# Designing a nanobody against a bacterial DUF4143 domain-containing protein

The starting design is a 123-residue nanobody modelled against a bacterial DUF4143 domain-containing protein, whose sequence here may be a single domain. All structures and binding effects described below are predictions, not measurements.

Target sequence: MRNRSGFIVGIEVKASATVTTADFKGLHKLAAACKSRFSIGLVLYDHDKIIPFGDRLYAAPVSAIWH

Starting nanobody: QVQLQESGGGLVQAGGSLRLSCTTSGLTSGLIAVSWFRQAPGEEREFVGAIVKVIDRTDYADSVKGRFTISRDNAKNTFYLQMNSLKTEDTAVYYCAAIRLPGYTGFFEPDYWGQGTQVTVSS

A model of the two together, with the target as the first chain:
């Protein structure tokens, strides 16, 4: 059994209320480069919905940081 | 001033259970995730599990999956690690750690760490 030594979160902040697949291209490339080191990727945006965008990728409300 | 404080460690027999707490202060805004790590003497620190607060999702190391559960109590600014079916191999100092919202895009590891709490599992 292999032990994992780290927990890495990719984070992008977007000043918009909309998110598309294109907004995750940078996180996808970084995740591929990091391989098993990559834990989860987030685009924080100006809306109130959590939206999954594939495996380990989410759009999440920037306002959620206040809860 | 960001502070994390673990508590709830102790001595427990194999097969037993223990709940650790991580009380956070100065993290009322900007908290992205809280993670648990552990380190046994002479070994490197290893990831145990995490909760990504902004999407309320948990992730666990394979060695603890199914036995450990992370939860939170927002009213108390506290995160919990419920450890069931404990094994002697789980003996370690357990740390909670946090990621805050950064001012820029990138990859981030926890920047803020507690002092740790000892868990000892006897056979």
């Amino acid at each position: 059994m292999r032990n994992r030594s780290g927990f890495i979160v990719g984070i992008e902040v977007k000043a918009s209320a909309t998110v598309t697949t294109a907004d995750f291209k940078g996180l996808h490339k970084l995740a591929a480069a990091c391989k098993s080191r990559f834990s989860i990727g987030l685009v924080l945006y100006d809306h109130d919905k959590i939206i999954p965008f594939g495996d380990r990728l989410y759009a999440a409300p920037v306002s959620a940081i206040w809860h | 001033q960001v502070q994390l404080q673990e508590s709830g460690g102790g001595l427990v027999q194999a097969g037993g259970s223990l709940r650790l707490s991580c009380t956070t202060s100065g993290l009322t805004s900007g908290l992205i995730a809280v993670s648990w790590f552990r380190q046994a003497p002479g070994e490197e620190r290893e990831f145990v599990g995490a909760i990504v607060k902004v999407i309320d999702r948990t992730d666990y190391a394979d060695s603890v999956k199914g036995r450990f559960t992370i939860s939170r109590d927002n009213a108390k600014n506290t995160f919990y690690l419920q450890m069931n079916s404990l094994k002697t191999e789980d003996t370690a100092v357990y740390y909670c750690a946090a990621i805050r919202l950064p001012g820029y895009t990138g990859f981030f590891e926890p920047d803020y760490w507690g002092q740790g709490t000892q868990v000892t599992v006897s056979s």

Residues are numbered sequentially along each chain, not by an antibody scheme. The nanobody's CDR3 loop forms backbone hydrogen bonds with the target strand carrying Val9 and Ile11. CDR2 covers a hydrophobic patch that includes the target's Ile40, Leu42, Ile50 and Tyr58, while CDR1 lies by the target's Ile65 and Trp66. Several nanobody side chains surround the target's Phe7.

Each trial changes nanobody residues in the best design so far, called the reference, and is compared with it.

Trial 1. Serine goes in place of Thr28, which grazes the target's Ile65 and Trp66, and tyrosine in place of Phe108, which packs against target Ile11 and hydrogen-bonds through its backbone to target Val9. Predicted binding is essentially unchanged, so the reference stays. Both new residues repeat the old contacts, suggesting that position 108 has room for a hydroxyl.

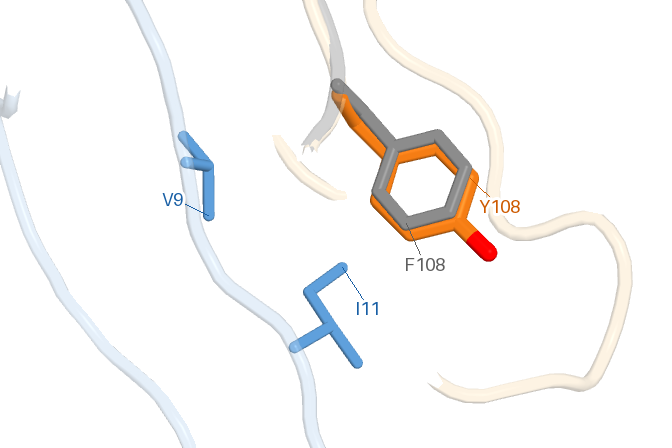
Tyrosine in place of Phe108 beside target Val9 and Ile11, with the old side chain gray, the new one orange and target residues blue. Throughout, dashed lines are the polar contacts of just the one model drawn; the text counts only contacts that most of the models share.

Trial 2. The changes are phenylalanine in place of Ser29, proline in place of Tyr104 and tryptophan in place of Phe107. Ser29 rests on target Trp66, Tyr104 brushes target Ile11, and Phe107 lies against target Ile8, Gly10, Leu30, Cys34 and Phe38. The variant is about level by the score and is not kept. Phe29 still meets Trp66, Pro104 has no stable contact, and Trp107 keeps only Leu30. The broad contact of Phe107 may be worth less than it looks.

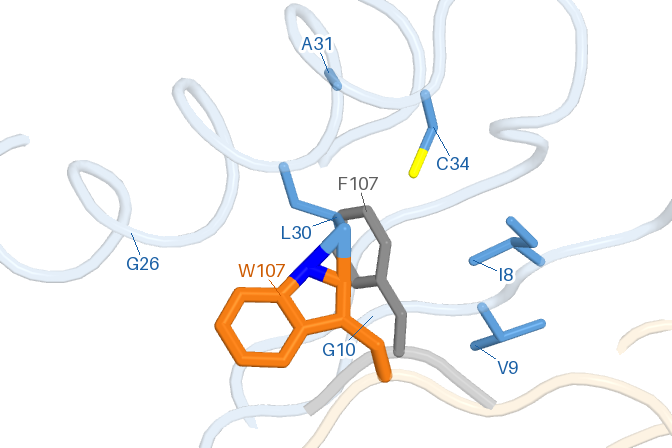
Tryptophan in place of Phe107, with target Ile8, Gly10, Leu30 and Cys34.

Trial 3. CDR2 receives tyrosine in place of Val52, glutamate in place of Lys53 and glycine in place of Ile55. Val52 touches target Ile40, Lys53 hydrogen-bonds to the backbone of target His67, and Ile55 covers the hydrophobic patch. Predicted binding is weaker, and the reference stands. No reliable pose emerges. Stripping the side chain from position 55 plausibly uncovers the patch, though crowding or the charge reversal could also matter.

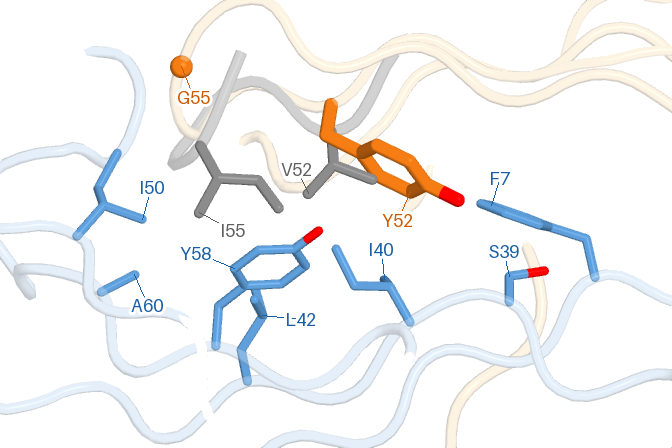
Tyrosine in place of Val52 and glycine in place of Ile55, with target Ile40, Leu42, Ile50 and Tyr58.

Trial 4. Threonine is put in place of Ser29, arginine in place of Ile55 and leucine in place of Phe108. The old residues contact the target's Trp66, hydrophobic patch and Val9–Ile11 strand, respectively. This design greatly underperforms in silico and is dropped. It cannot be placed on the target with confidence. Arg55 is the likeliest cause, since burying a charge among nonpolar side chains is costly.

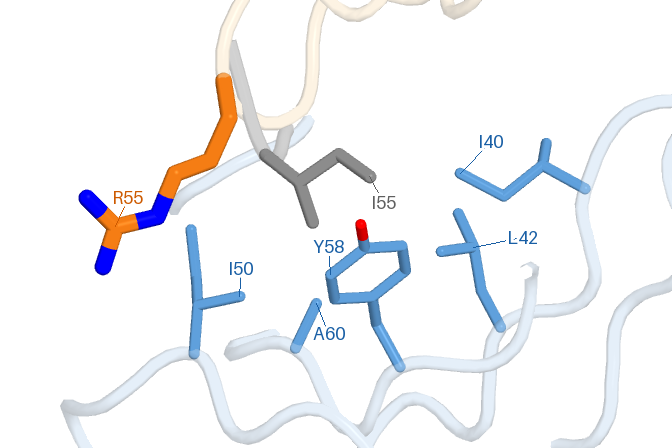
Arginine in place of Ile55, with target Ile40, Leu42, Ile50 and Tyr58.

Trial 5. CDR3 takes arginine in place of Tyr104, which skims target Ile11, and proline in place of Phe107, with its broad contact around target Leu30. Predicted binding is improved, and this becomes the reference. Arg104 has no lasting contact, and Pro107 touches only Leu30. Elsewhere, Phe37 gains target Phe7, Leu101 gains target Ile65 and Asp59 hydrogen-bonds to target Ser39, while Arg57 loses its bond to target Tyr58. Proline may stiffen the loop helpfully, but neither change is tested alone.

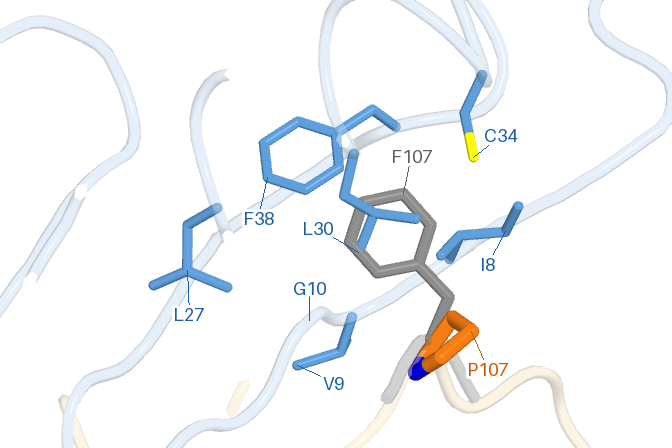
Proline in place of Phe107, with target Ile8, Leu30, Cys34 and Phe38.

Trial 6. Here we have arginine in place of Asp59, aspartate in place of Phe108 and methionine in place of Glu109. Asp59 forms a salt bridge with target Arg4 and bonds to target Ser39, Phe108 covers target Ile11, and Glu109 touches target Ile8. The result is inferior by the score and is set aside. Met109 keeps Ile8, but Asp108 gives up Ile11. Arg59 retains Ser39 yet loses the salt bridge and sits near target Arg56, and framework contacts weaken. Charge repulsion and lost packing probably both contribute.

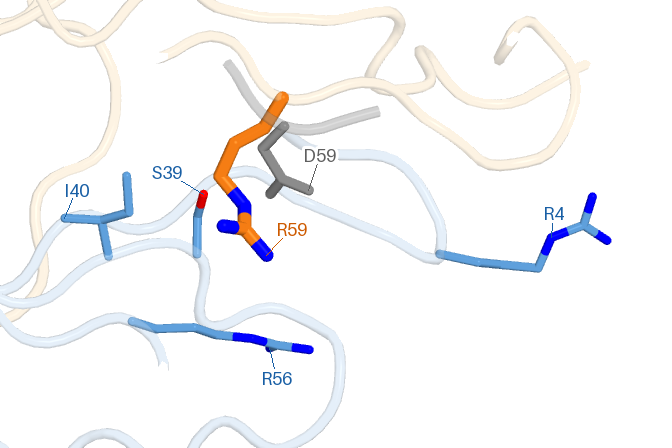
Arginine in place of Asp59, with target Arg4, Ser39, Ile40 and Arg56.

Trial 7. Tyrosine comes in place of Asp59, the partner of target Arg4 and Ser39, and leucine in place of Phe108, which lies on target Ile11. Predicted binding is reduced, so neither is kept. Leu108 preserves the old contacts, whereas Tyr59 trades its polar interactions for packing against target Ile40. Ser35 and Phe37 also lose target Phe7. The missing aspartate is the likelier explanation.

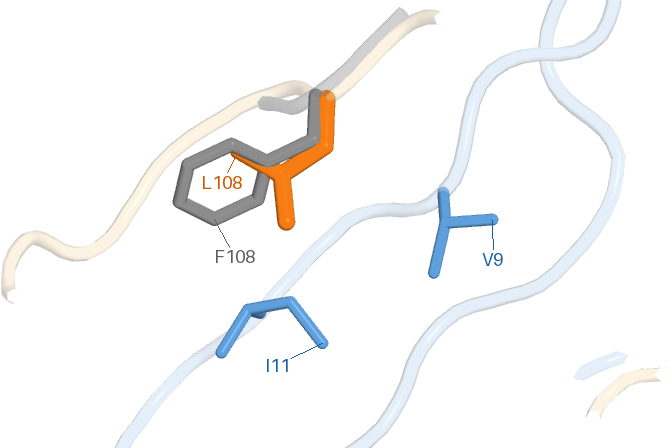
Leucine in place of Phe108, with target Val9 and Ile11.

Trial 8. The variant carries leucine in place of Ile32, asparagine in place of Arg57 and alanine in place of Gly106. Ile32 packs against target Ile11, Arg57 lightly touches target Ile40 and Tyr58, and Gly106 makes a backbone hydrogen bond with Ile11. It underperforms in silico, leaving the reference as it is. Leu32 adds target Val9 and Asn57 rests on Ile40, but Ala106 loses the backbone bond. Pairing with the strand may need glycine's conformational freedom.

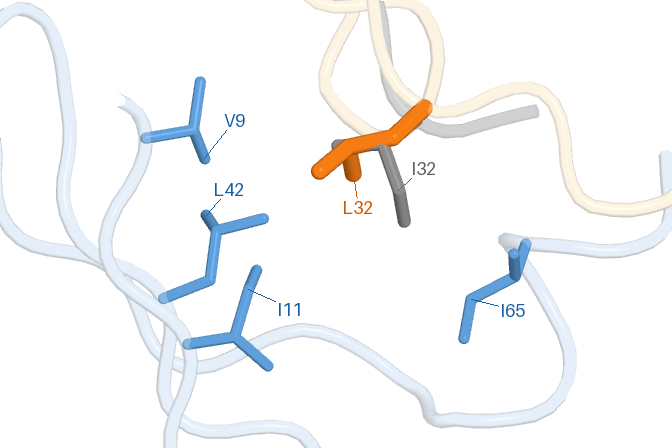
Leucine in place of Ile32, with target Val9, Ile11, Leu42 and Ile65.

Trial 9. We put threonine in place of Pro102, which now has no consistent contact, phenylalanine in place of Pro107, on target Leu30, and leucine in place of Phe108, on target Ile11. Predicted binding hardly moves, and the reference holds. Thr102 stays clear of the target, Phe107 adds target Ile8 and Cys34, and Leu108 keeps the old contacts. Leucine appears tolerable at 108, which supports the reading of trial 7.

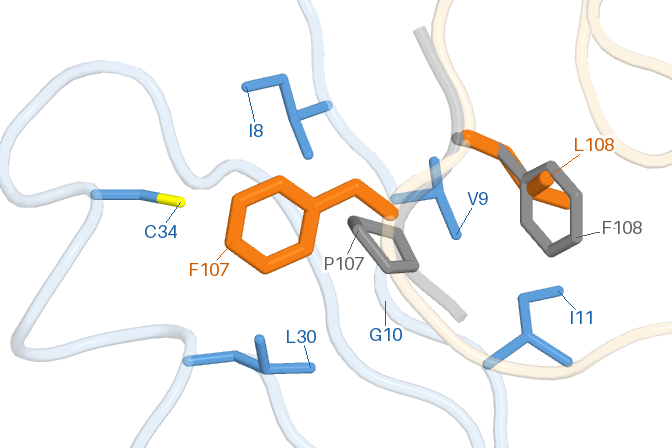
Phenylalanine in place of Pro107 and leucine in place of Phe108, with target Ile8, Val9, Ile11, Leu30 and Cys34.

Trial 10. This trial has threonine in place of Ile55, lysine in place of Ile99 and aspartate in place of Phe108. Ile55 covers the hydrophobic patch, Ile99 meets target Phe7 and Val9, and Phe108 meets target Ile11. Predicted binding is far weaker, and the design is discarded. No dependable pose is found. Each change brings a polar or charged group to a nonpolar contact, so any of them could be responsible.

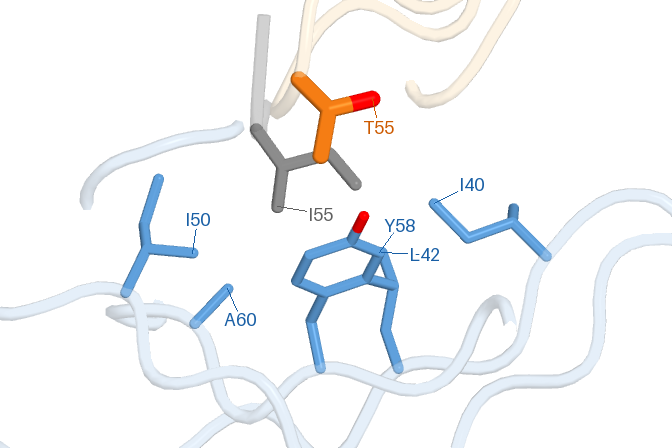
Threonine in place of Ile55, with target Ile40, Leu42, Ile50 and Tyr58.

Trial 11. CDR1 gets lysine in place of Gly30, whose backbone hydrogen-bonds to target Ile65, and phenylalanine in place of Leu31, which grazes that residue. The variant performs about equally in silico and is not adopted. Lys30 loses the bond and Phe31 makes no firm contact, while Thr105 gains a bond to the backbone of target Val13. Either this edge matters little or the gain offsets the loss.

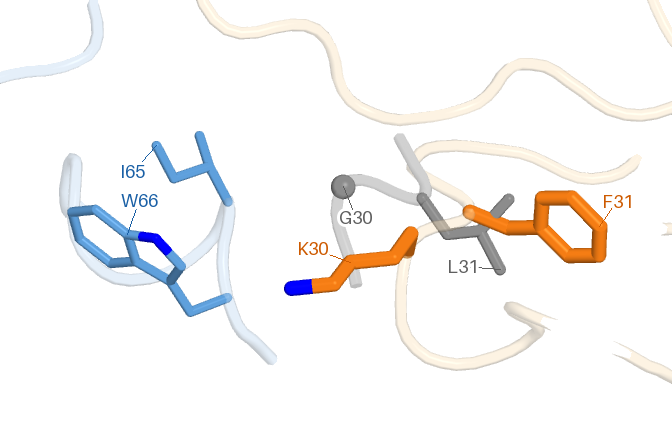
Lysine in place of Gly30 and phenylalanine in place of Leu31, with target Ile65 and Trp66.

Trial 12. The changes are isoleucine in place of Val52, which touches target Ile40, arginine in place of Lys53, which bonds to the backbone of target His67, and valine in place of Pro102, which lacks a stable contact. The design is superior by the score and becomes the reference. Ile52 reaches target Phe7 as well as Ile40, Arg53 adds bonds to the backbone of target Ala64 and Ile65, and Val102 remains free. Better filling at 52 may help, but the credit cannot be divided.

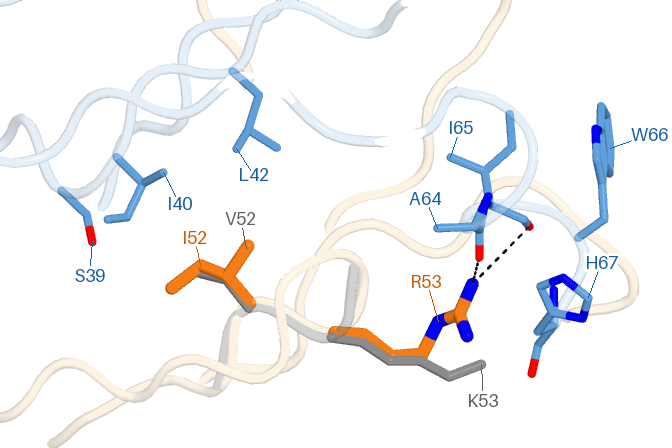
Isoleucine in place of Val52 and arginine in place of Lys53, with target Ile40, Ala64, Ile65 and His67.

Trial 13. Lysine returns in place of Arg53, which bonds to the target backbone at Ala64, Ile65 and His67, and phenylalanine in place of Pro107, on target Leu30. Predicted binding is reduced, and both are rejected. Lys53 loses the Ile65 bond, while Phe107 adds target Ile8. The contacts do not settle which change is responsible.

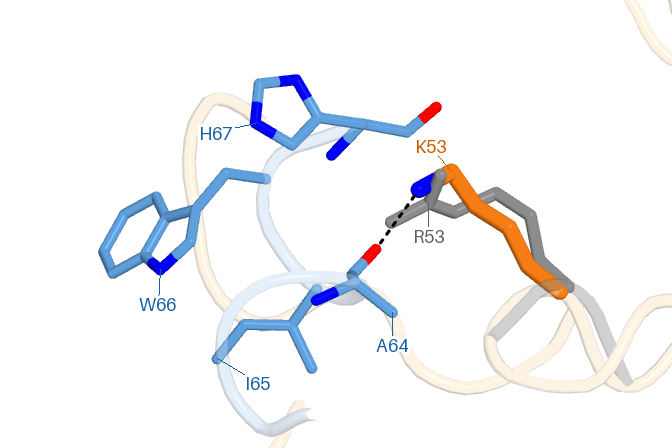
Lysine in place of Arg53, with target Ala64, Ile65, Trp66 and His67.

Trial 14. Isoleucine goes in place of Leu31, histidine in place of Arg53 and tyrosine in place of Phe108. Leu31 brushes target Ile65, Arg53 bonds to the target's C-terminal backbone, and Phe108 lies on the Val9–Ile11 strand. The variant outperforms the reference in silico and replaces it. Neither Ile31 nor His53 holds a contact, so the arginine's bonds appear dispensable, and Tyr108 repeats the old contacts. The gain may be indirect, as Ile32 now packs against target Ile65 and Arg57 against target Ile40.

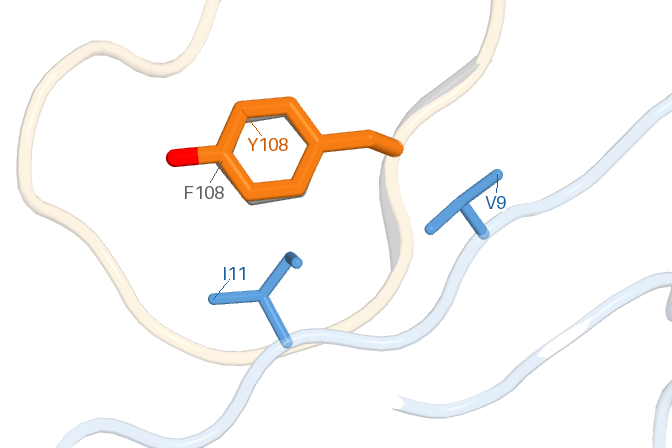
Tyrosine in place of Phe108, with target Val9 and Ile11.

Trial 15. We try valine in place of Ile52, phenylalanine in place of Pro107 and glycine in place of Tyr108. The old residues touch the target's Phe7 and Ile40, its Leu30, and its Val9 and Ile11, respectively. The design is markedly inferior by the score and goes no further. Val52 loses Phe7, Phe107 adds target Ile8, and Gly108 keeps the backbone bond but no longer covers Ile11. Lost hydrophobic packing is a likely cause, suggesting that the backbone bond alone is insufficient at 108.

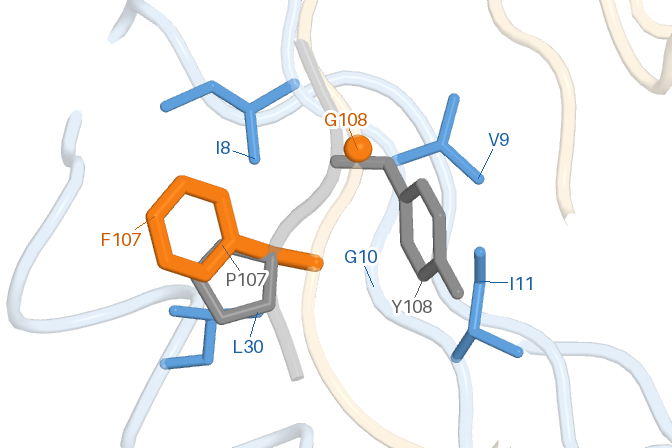
Phenylalanine in place of Pro107 and glycine in place of Tyr108, with target Ile8, Val9, Ile11 and Leu30.

Trial 16. Glycine stands in place of Ser29, now only skimming target Ile65 and Trp66, and tyrosine in place of Ile32, which packs against target Ile11 and Ile65. Predicted binding is weaker, so the reference is retained. Gly29 still grazes Ile65, but Tyr32 makes no persistent contact. Its ring may be too large for the space that isoleucine fills.

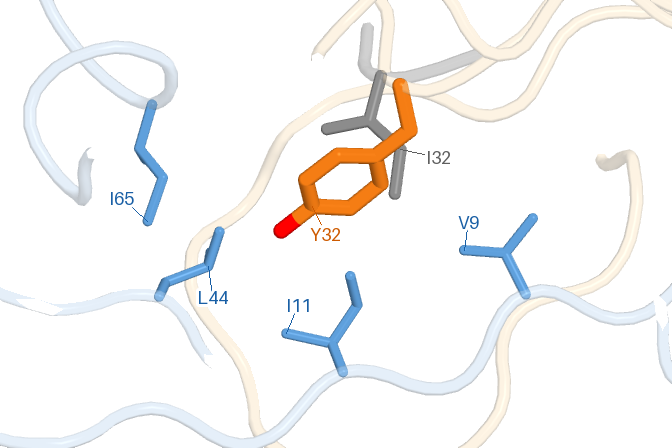
Tyrosine in place of Ile32, with target Val9, Ile11, Leu44 and Ile65.

The best design is that of trial 14, which accumulates Ile31, Ile52, His53, Val102, Arg104, Pro107 and Tyr108. It is far superior to the start by the score, and its interface is predicted with confidence.

Final nanobody: QVQLQESGGGLVQAGGSLRLSCTTSGLTSGIIAVSWFRQAPGEEREFVGAIIHVIDRTDYADSVKGRFTISRDNAKNTFYLQMNSLKTEDTAVYYCAAIRLVGRTGPYEPDYWGQGTQVTVSS

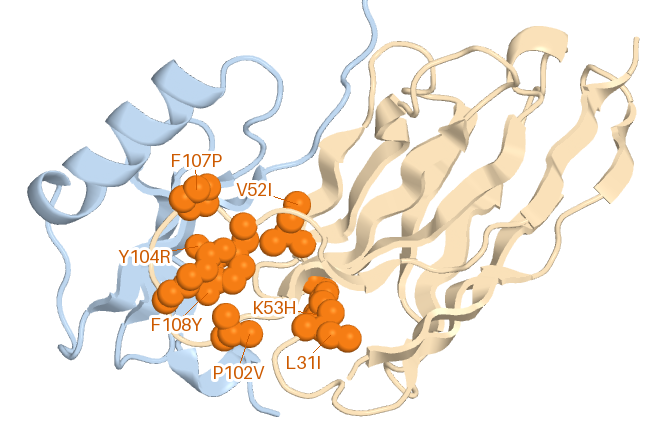
The final complex, with the target pale blue, the nanobody pale orange and side chains that differ from the start as orange spheres.

Against this target, the predictions favor backbone pairing supported by hydrophobic packing. Nanobody Gly106 and position 108 bond to the target's Ile11 and Val9, and 108 also needs a sizeable side chain such as tyrosine, phenylalanine or leucine. Isoleucine suits position 55 on the target's hydrophobic patch, 52 and 99 by its Phe7, and 32 between its Ile11 and Ile65. Aspartate at 59 complements the target's Arg4 and Ser39, and proline serves at 107 despite its small contact. Positions 28–31, 102 and 104 seem more permissive.

The predictions disfavor designs with glycine, polar or charged residues at 55, lysine at 99, aspartate or glycine at 108, tyrosine at 32, alanine at 106, or loss of the acid at 59. Because every trial combines changes, these preferences for single positions remain inferences.